# Designing a minibinder against a 4Fe-4S ferredoxin-type domain-containing protein

Target sequence: MPWLVGYPREMINWHPTIDPEKCVKCGMCMNCGRDVYDWTDEGPVVARPNQCIVGCNTCANLCMGEAISFPDKETIREIYKREKIWAKVKRQLEEEGKIKTRQGAEEKGGCCEGGCSS

Starting binder: SRRSYYRRKFKKIAKRLKNVIQRLLESDDDDDEAIDEFFDLMDEMDDVAKFLGMREAARIYEAIL

A model of the two together, with the target as the first chain:
């Protein structure tokens, strides 16, 4: 995920939580494209919470039993602002040469002459 | 068709999301307004995703991100 490059995903508490008393075992959440869930004899479990896309709660909106909940999205916005996550992502991508600095348009960013000694 | 309409709508929102991500990557420092727009667009995509289903929405998310 480019928007988290260089920031540990596990530091962001964003993943679904399942209330087993509300779950009707419809299987809708197993359609998650991030493979967050496993299916067991007792219904779905959140097996890979850190695969969840930060800010996505589509599975909760589609849950037939309304058994899936997420943290408050205002908390996530505050974390992004406080931890300067986007600034960290930008710095990491610049260090990897995947984007250019905006001020560096005149710097010929990373034009090494192929530096070959041969 | 109705599914085709929502698929196009979802992709338009996703394009706006790509543009906000580009703004965030081009900013010299914090852009709190763009962070808010990023999460507002995620909410809009989520509202449309229930008409497409999770598999289709996830594929489009992966293509953006």
């Amino acid at each position: 995920m480019p928007w988290l490059v260089g920031y540990p995903r596990e530091m962001i508490n964003w993943h679904p939580t399942i209330d087993p008393e509300k779950c009707v075992k419809c299987g809708m959440c197993m359609n998650c494209g991030r493979d967050v869930y496993d299916w067991t004899d007792e219904g779905p479990v959140v097996a890979r919470p850190n695969q969840c896309i930060v800010g996505c709660n589509t599975c909760a909106n589609l849950c037939m039993g309304e058994a899936i909940s997420f943290p408050d999205k205002e908390t996530i916005r505050e974390i992004y602002k406080r931890e300067k996550i986007w600034a960290k992502v930008k710095r990491q991508l610049e260090e990897e040469g995947k984007i250019k600095t905006r001020q560096g348009a005149e710097e010929k960013g990373g034009c090494c002459e192929g530096g070959c000694s041969s | 068709s109705r599914r085709s309409y929502y698929r196009r709508k979802f992709k338009k929102i996703a394009k706006r999301l790509k543009n906000v991500i580009q703004r965030l990557l081009e900013s010299d420092d914090d852009d709190d307004e763009a962070i808010d727009e990023f999460f507002d667009l995620m909410d809009e995509m989520d509202d449309v995703a229930k008409f497409l289903g999770m598999r289709e929405a996830a594929r489009i998310y992966e293509a953006i991100l």

Every structure and binding outcome here is a computed prediction, not a measurement.

## Mutant 1

Q: Would you expect aspartate 28 to asparagine and aspartate 43 to leucine to help this binder engage the target?

A: No, they are predicted to hinder it. The binder's Asp28, in a loop, and Asp43, in helix 2, form salt bridges with target Lys90 and Lys73. Neutralizing both acids plausibly costs that attraction, but the mutant cannot be placed reliably, so its contacts are unknown. We keep the starting design.

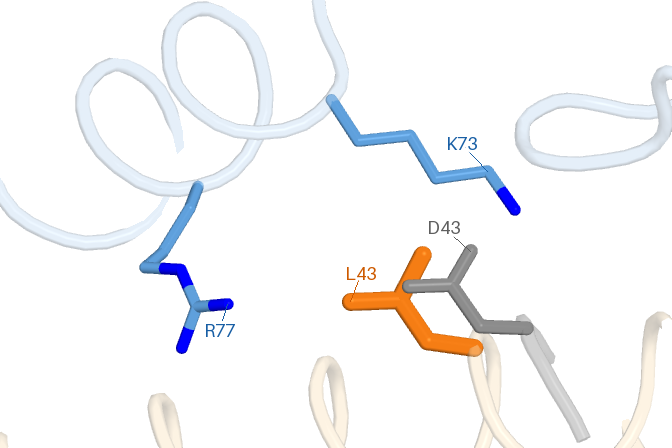
Aspartate 43 to leucine near target Lys73 and Arg77, with the old side chain gray, the new one orange and target residues blue. Throughout, dashed lines are the polar contacts of just the one model drawn; the text goes by what most predictions agree on, which may be fewer bonds.

## Mutant 2

Q: What should alanine 58 to histidine do to binding?

A: It is predicted to improve it. In binder helix 3, alanine meets only target Gly33. Histidine also reaches Cys32, Arg34, Ile53 and Cys56, and hydrogen-bonds to the Gly33 backbone. Its polar ring seems to fill space between target loops while pairing with exposed backbone. We carry His58 forward.

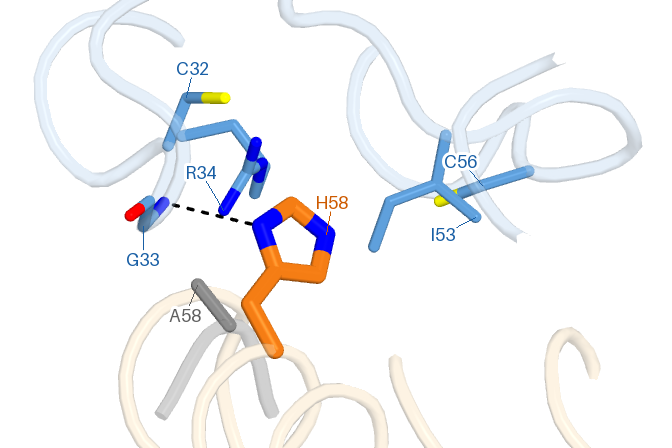
Alanine 58 to histidine among target Cys32, Gly33, Arg34, Ile53 and Cys56.

## Mutant 3

Q: Does methionine 42 to isoleucine damage binding?

A: No, modelled binding holds steady. Either hydrophobic side chain rests against target Gly55 from helix 2, suggesting some freedom of shape here, although binder Leu65 leaves target Trp3. Without a gain, Met42 stays.

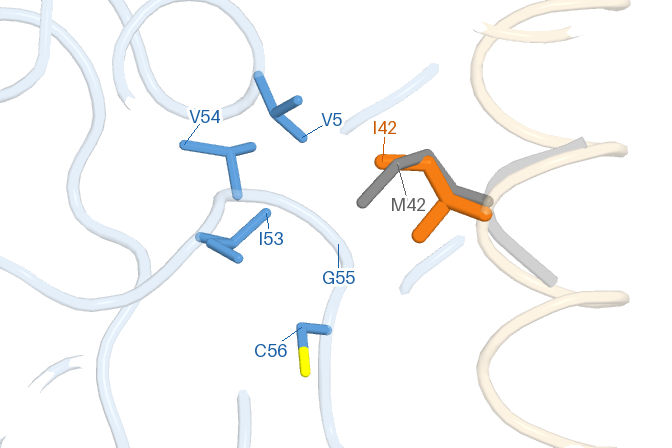
Methionine 42 to isoleucine near target Val54, Gly55 and Cys56.

## Mutant 4

Q: Would we regret ordering aspartate 36 to arginine with arginine 55 to tyrosine?

A: Probably, since predicted binding worsens. Binder Asp36, in helix 2, forms salt bridges with target Arg77 and Lys81, whereas arginine puts a like charge beside Arg77. In helix 3, Tyr55 only grazes target Asn31, which Arg55 lay against. Repulsion is a likely cause, though the two effects cannot be separated. We keep neither.

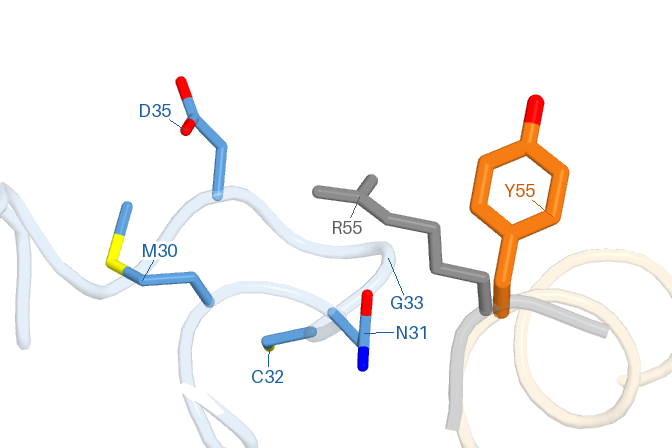
Arginine 55 to tyrosine near target Met30, Asn31 and Cys32.

## Mutant 5

Q: With phenylalanine 38 to arginine, phenylalanine 39 to methionine and histidine 58 to asparagine, is binding increased, decreased or unchanged?

A: About unchanged, by prediction. In binder helix 2, Arg38 gives up target Leu4, retains Trp86 and hydrogen-bonds to the Val54 backbone. Binder Met39 holds target Ile76 and Arg77 while trading Val54 and Tyr80 for Gly55 and Lys73. Binder Asn58 loses histidine's contacts but bonds to the backbone of target Asn31. New hydrogen bonds may offset lost packing. The best design so far stands.

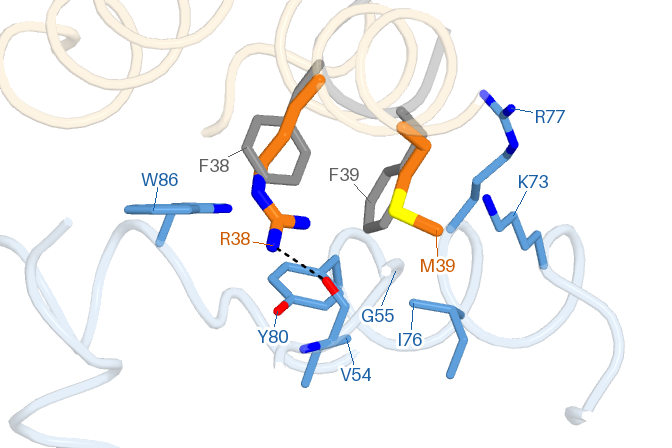
Phenylalanine 38 to arginine and phenylalanine 39 to methionine near target Val54, Ile76, Tyr80 and Trp86.

## Mutant 6

Q: Would isoleucine 21 to aspartate and phenylalanine 38 to valine tighten or loosen the grip?

A: The prediction is a looser grip. Binder Ile21, in helix 1, lies against target Trp3 and Trp86, while aspartate offers only a hydrogen bond to Trp86. Binder Val38 still meets target Trp86 but falls short of Leu4. Together they probably uncover a hydrophobic patch and put a charge against it. Both are dropped.

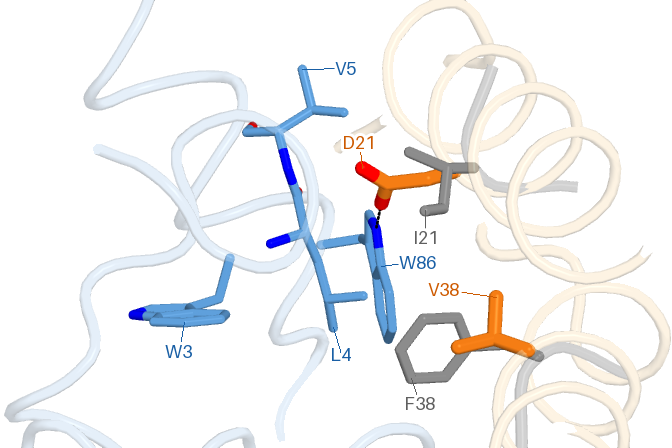
Isoleucine 21 to aspartate and phenylalanine 38 to valine near target Trp3, Leu4 and Trp86.

## Mutant 7

Q: Should aspartate 28 to histidine, aspartate 32 to leucine and glutamate 62 to aspartate help engagement?

A: No, predicted engagement seems unaffected. Binder position 28 is peripheral in both models, and Leu32 in helix 2 meets target Lys81 as aspartate did. In helix 3, Asp62 preserves the salt bridge to target Arg34, so a shorter acid apparently suffices. None is adopted.

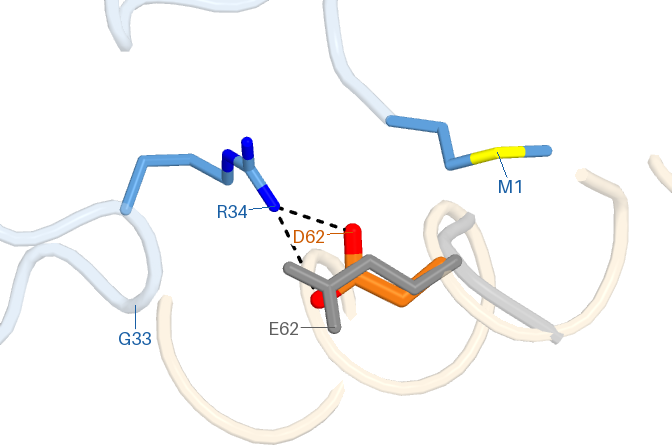
Glutamate 62 to aspartate near target Met1, Gly33 and Arg34.

## Mutant 8

Q: How should isoleucine 21 to valine, aspartate 36 to leucine and glutamate 62 to arginine compare with the best design so far?

A: Expected binding is far worse. The smaller Val21 keeps target Trp86 but misses Trp3. Binder Leu36 forfeits the salt bridges to target Arg77 and Lys81, and binder Arg62 forfeits the one to target Arg34. Losing charge pairing at two separate patches may explain the large drop. We discard all three.

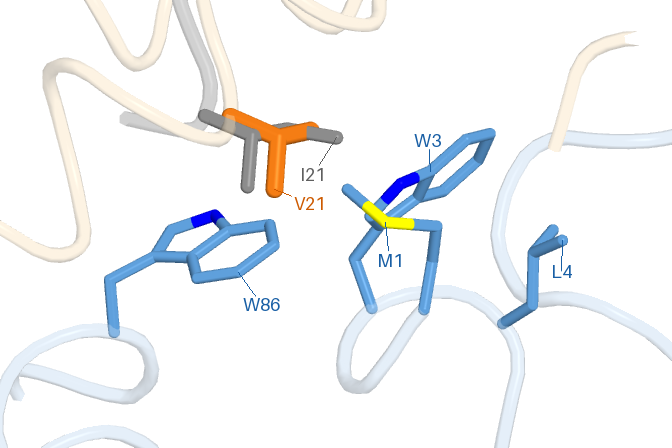
Isoleucine 21 to valine near target Trp3, Leu4 and Trp86.

## Mutant 9

Q: Do phenylalanine 39 to glutamate, aspartate 46 to histidine and glutamate 62 to glutamine harm binding?

A: Yes, computed binding suffers badly. Binder Glu39 hydrogen-bonds to target Tyr80 but abandons hydrophobic Val54 and Ile76. In helix 2, His46 exchanges hydrogen bonds with target Asn57, Thr58 and Asn61 for contacts along Ile53 to Cys56. Neutral Gln62 cannot form the salt bridge with target Arg34. Any of these could contribute, and none is kept.

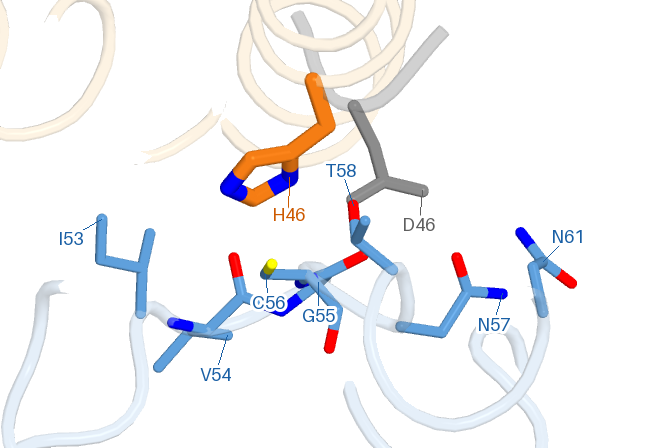
Aspartate 46 to histidine beside target Ile53 through Thr58 and Asn61.

## Mutant 10

Q: Would ordering aspartate 46 to asparagine, lysine 50 to valine and methionine 54 to alanine be cause for regret?

A: No, predicted binding improves. Binder Asn46 shifts its hydrogen bonding from target Thr58 and Asn61 to Gly55, keeping Asn57. In helix 2, Val50 adds target Asn61 to the existing Leu62 contact. In helix 3, Ala54 surrenders methionine's broad contact, including target Met28, Cys32 and Leu62. Smaller side chains may let the helices settle better, but no single mutation can claim the gain. All three go forward.

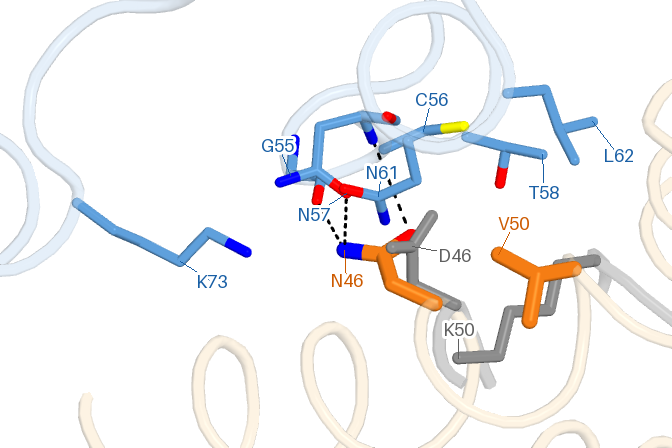
Aspartate 46 to asparagine and lysine 50 to valine near target Gly55, Asn57, Asn61 and Leu62.

## Mutant 11

Q: Does glutamate 26 to glutamine raise binding, lower it or leave it alone?

A: Modelled binding is essentially unchanged. Either residue in binder helix 1 merely brushes target Lys90, so the charge probably contributes little. Glu26 stays.

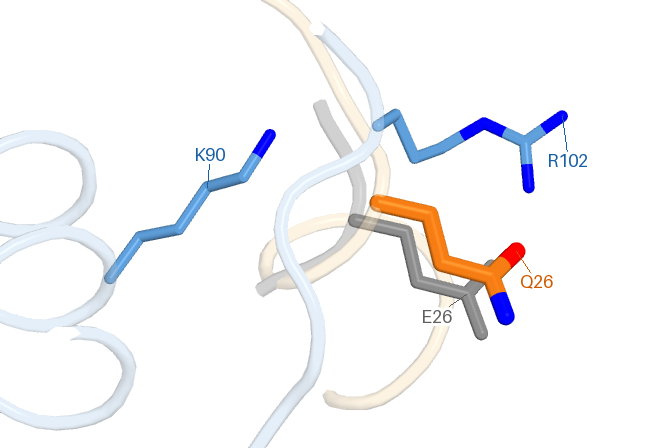
Glutamate 26 to glutamine near target Lys90 and Arg102.

## Mutant 12

Q: Would phenylalanine 39 to tryptophan, alanine 54 to serine and isoleucine 64 to alanine strengthen or weaken the hold?

A: Neither, the prediction suggests. Binder Trp39 keeps target Ile76, Arg77 and Tyr80 and adds Val54 and Gly55. In helix 3, position 54 remains marginal and position 64 makes no lasting contact. Losses elsewhere, including binder Asp30's salt bridge to target Lys84, may cancel any benefit from the larger ring. We adopt none.

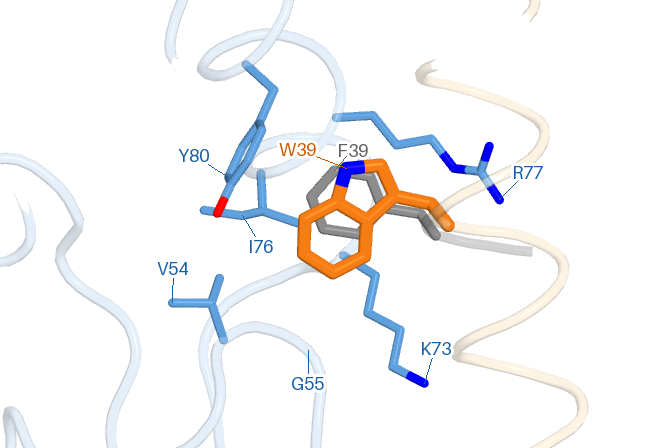
Phenylalanine 39 to tryptophan among target Val54, Ile76, Arg77 and Tyr80.

## Mutant 13

Q: Would you expect aspartate 43 to glutamate, alanine 49 to phenylalanine and leucine 65 to lysine to aid engagement?

A: No, they are predicted to hinder it severely. Binder Glu43 still pairs with target Lys73, but Phe49 in helix 2 meets target Ile53 instead of Thr58. The binder's terminal Lys65 loses leucine's backbone hydrogen bond to target Met1. The whole binder shifts, and its Met42 leaves target Gly55 and Cys56, perhaps because the new ring cannot fit where alanine sat. All are discarded.

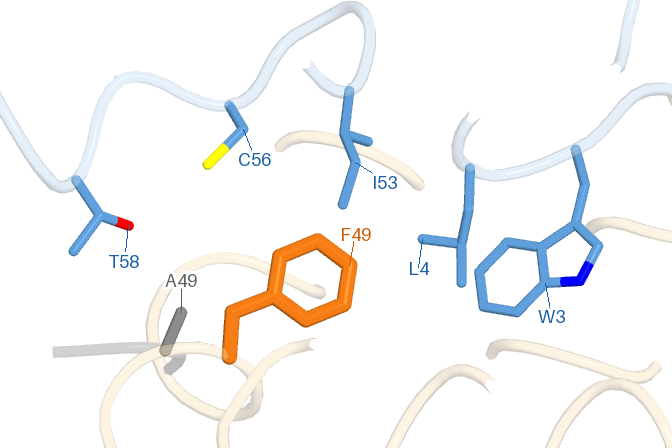
Alanine 49 to phenylalanine near target Ile53, Cys56 and Thr58.

## Mutant 14

Q: What outcome do you expect from isoleucine 35 to threonine and tyrosine 61 to methionine?

A: Predicted binding is far better. In helix 2, Thr35 only skims target Tyr80 and Lys81, which isoleucine pressed against. In helix 3, Met61 keeps target Ile53 and releases Val5. Meanwhile, binder Phe38 gains target Leu4. Less bulk might improve the seating, but the contacts do not explain so large a gain. Both mutations join the best design so far.

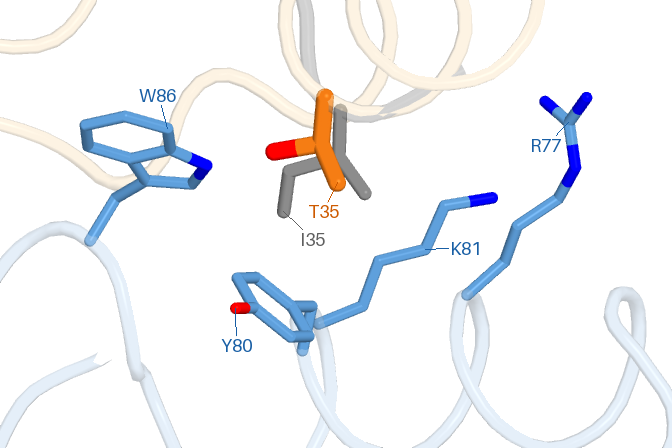
Isoleucine 35 to threonine near target Arg77, Tyr80, Lys81 and Trp86.

## Mutant 15

Q: Do serine 27 to leucine, aspartate 30 to glycine and arginine 55 to lysine damage binding?

A: No, computed binding is stable. Binder Leu27, in a loop, and Lys55 keep their hydrogen bonds to target Lys90 and Asn31, probably because these involve backbone atoms. In the same binder loop, Gly30 loses the salt bridge to target Lys84, while new contacts from binder Thr35 and His58 may compensate. Nothing is carried forward.

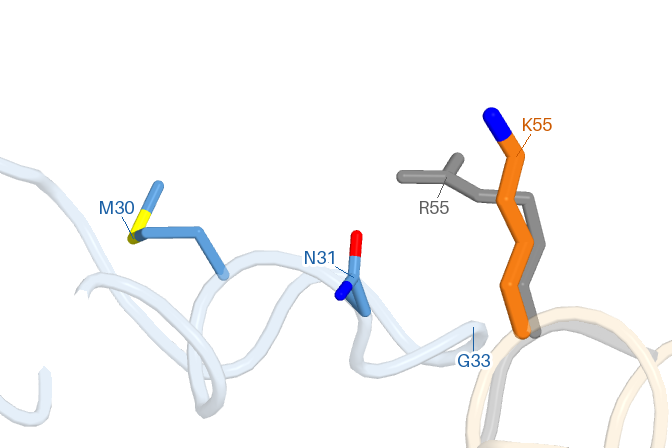
Arginine 55 to lysine near target Met30, Asn31 and Gly33.

## Mutant 16

Q: Would we regret aspartate 36 to threonine, arginine 55 to isoleucine and methionine 61 to leucine?

A: Probably, as predicted binding falls sharply. Binder Thr36 hydrogen-bonds to target Arg77 but loses the salt bridges there and at Lys81. Binder Ile55 touches target Asn31 without the backbone hydrogen bond, and binder Leu61 meets target Leu4 rather than Ile53. The missing acid is again a suspect, though not an isolated one. We keep none.

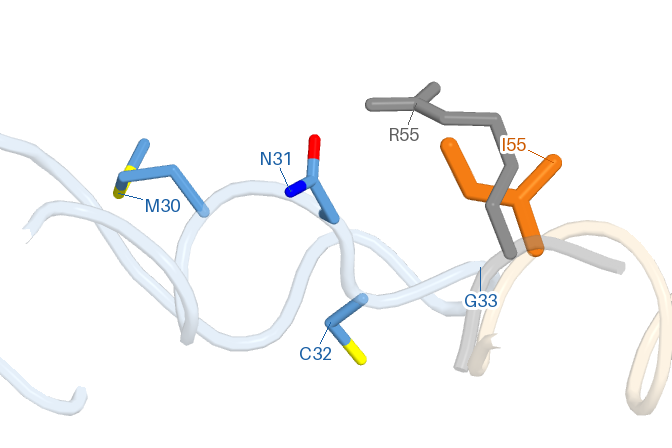
Arginine 55 to isoleucine near target Met30, Asn31, Cys32 and Gly33.

## What this target wants

The best design overall is mutant 14, which has a confidently modelled interface and is predicted to bind far better than the start. Its new residues are Thr35, Asn46, Val50, Ala54, His58 and Met61.

Final binder: SRRSYYRRKFKKIAKRLKNVIQRLLESDDDDDEATDEFFDLMDEMNDVAVFLGAREAHRIMEAIL

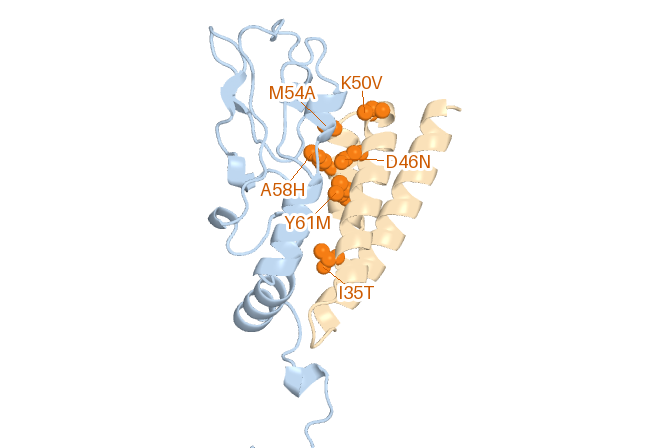
The final complex, with the target pale blue, the binder pale orange and side chains that differ from the start as orange spheres.

The predictions favor hydrophobic cover for target Trp3, Leu4 and Trp86, supplied by binder Ile21, Leu24, Leu25 and Phe38. They also favor a large nonpolar residue at binder position 39, against target Ile76 and Tyr80. Phenylalanine serves, and mutants carrying methionine or tryptophan hold level.

The target's basic stretch of Lys73, Arg77 and Lys81 suits acids at binder positions 36, 40 and 43. Every mutant lacking Asp36 fares worse, though each carries other mutations. The same holds for losing the acid at position 62, although in the final model Glu62 touches target Met1 instead of pairing with Arg34.

At the target's loops, the predictions favor polar side chains that bond to backbone: binder His58 at target Gly33, the only gain traced to a single mutation, and binder Asn46 at target Gly55. Nearby, the binder's Met42 and Met61 supply nonpolar contact, position 55 accepts arginine or lysine, and compact residues appear to suit positions 35, 49, 50 and 54.

Judging from the combined mutants, the predictions argue against removing the acids at binder positions 36, 43 and 62, placing an acid at 21 or 39, shrinking Ile21, or adding bulk at 49.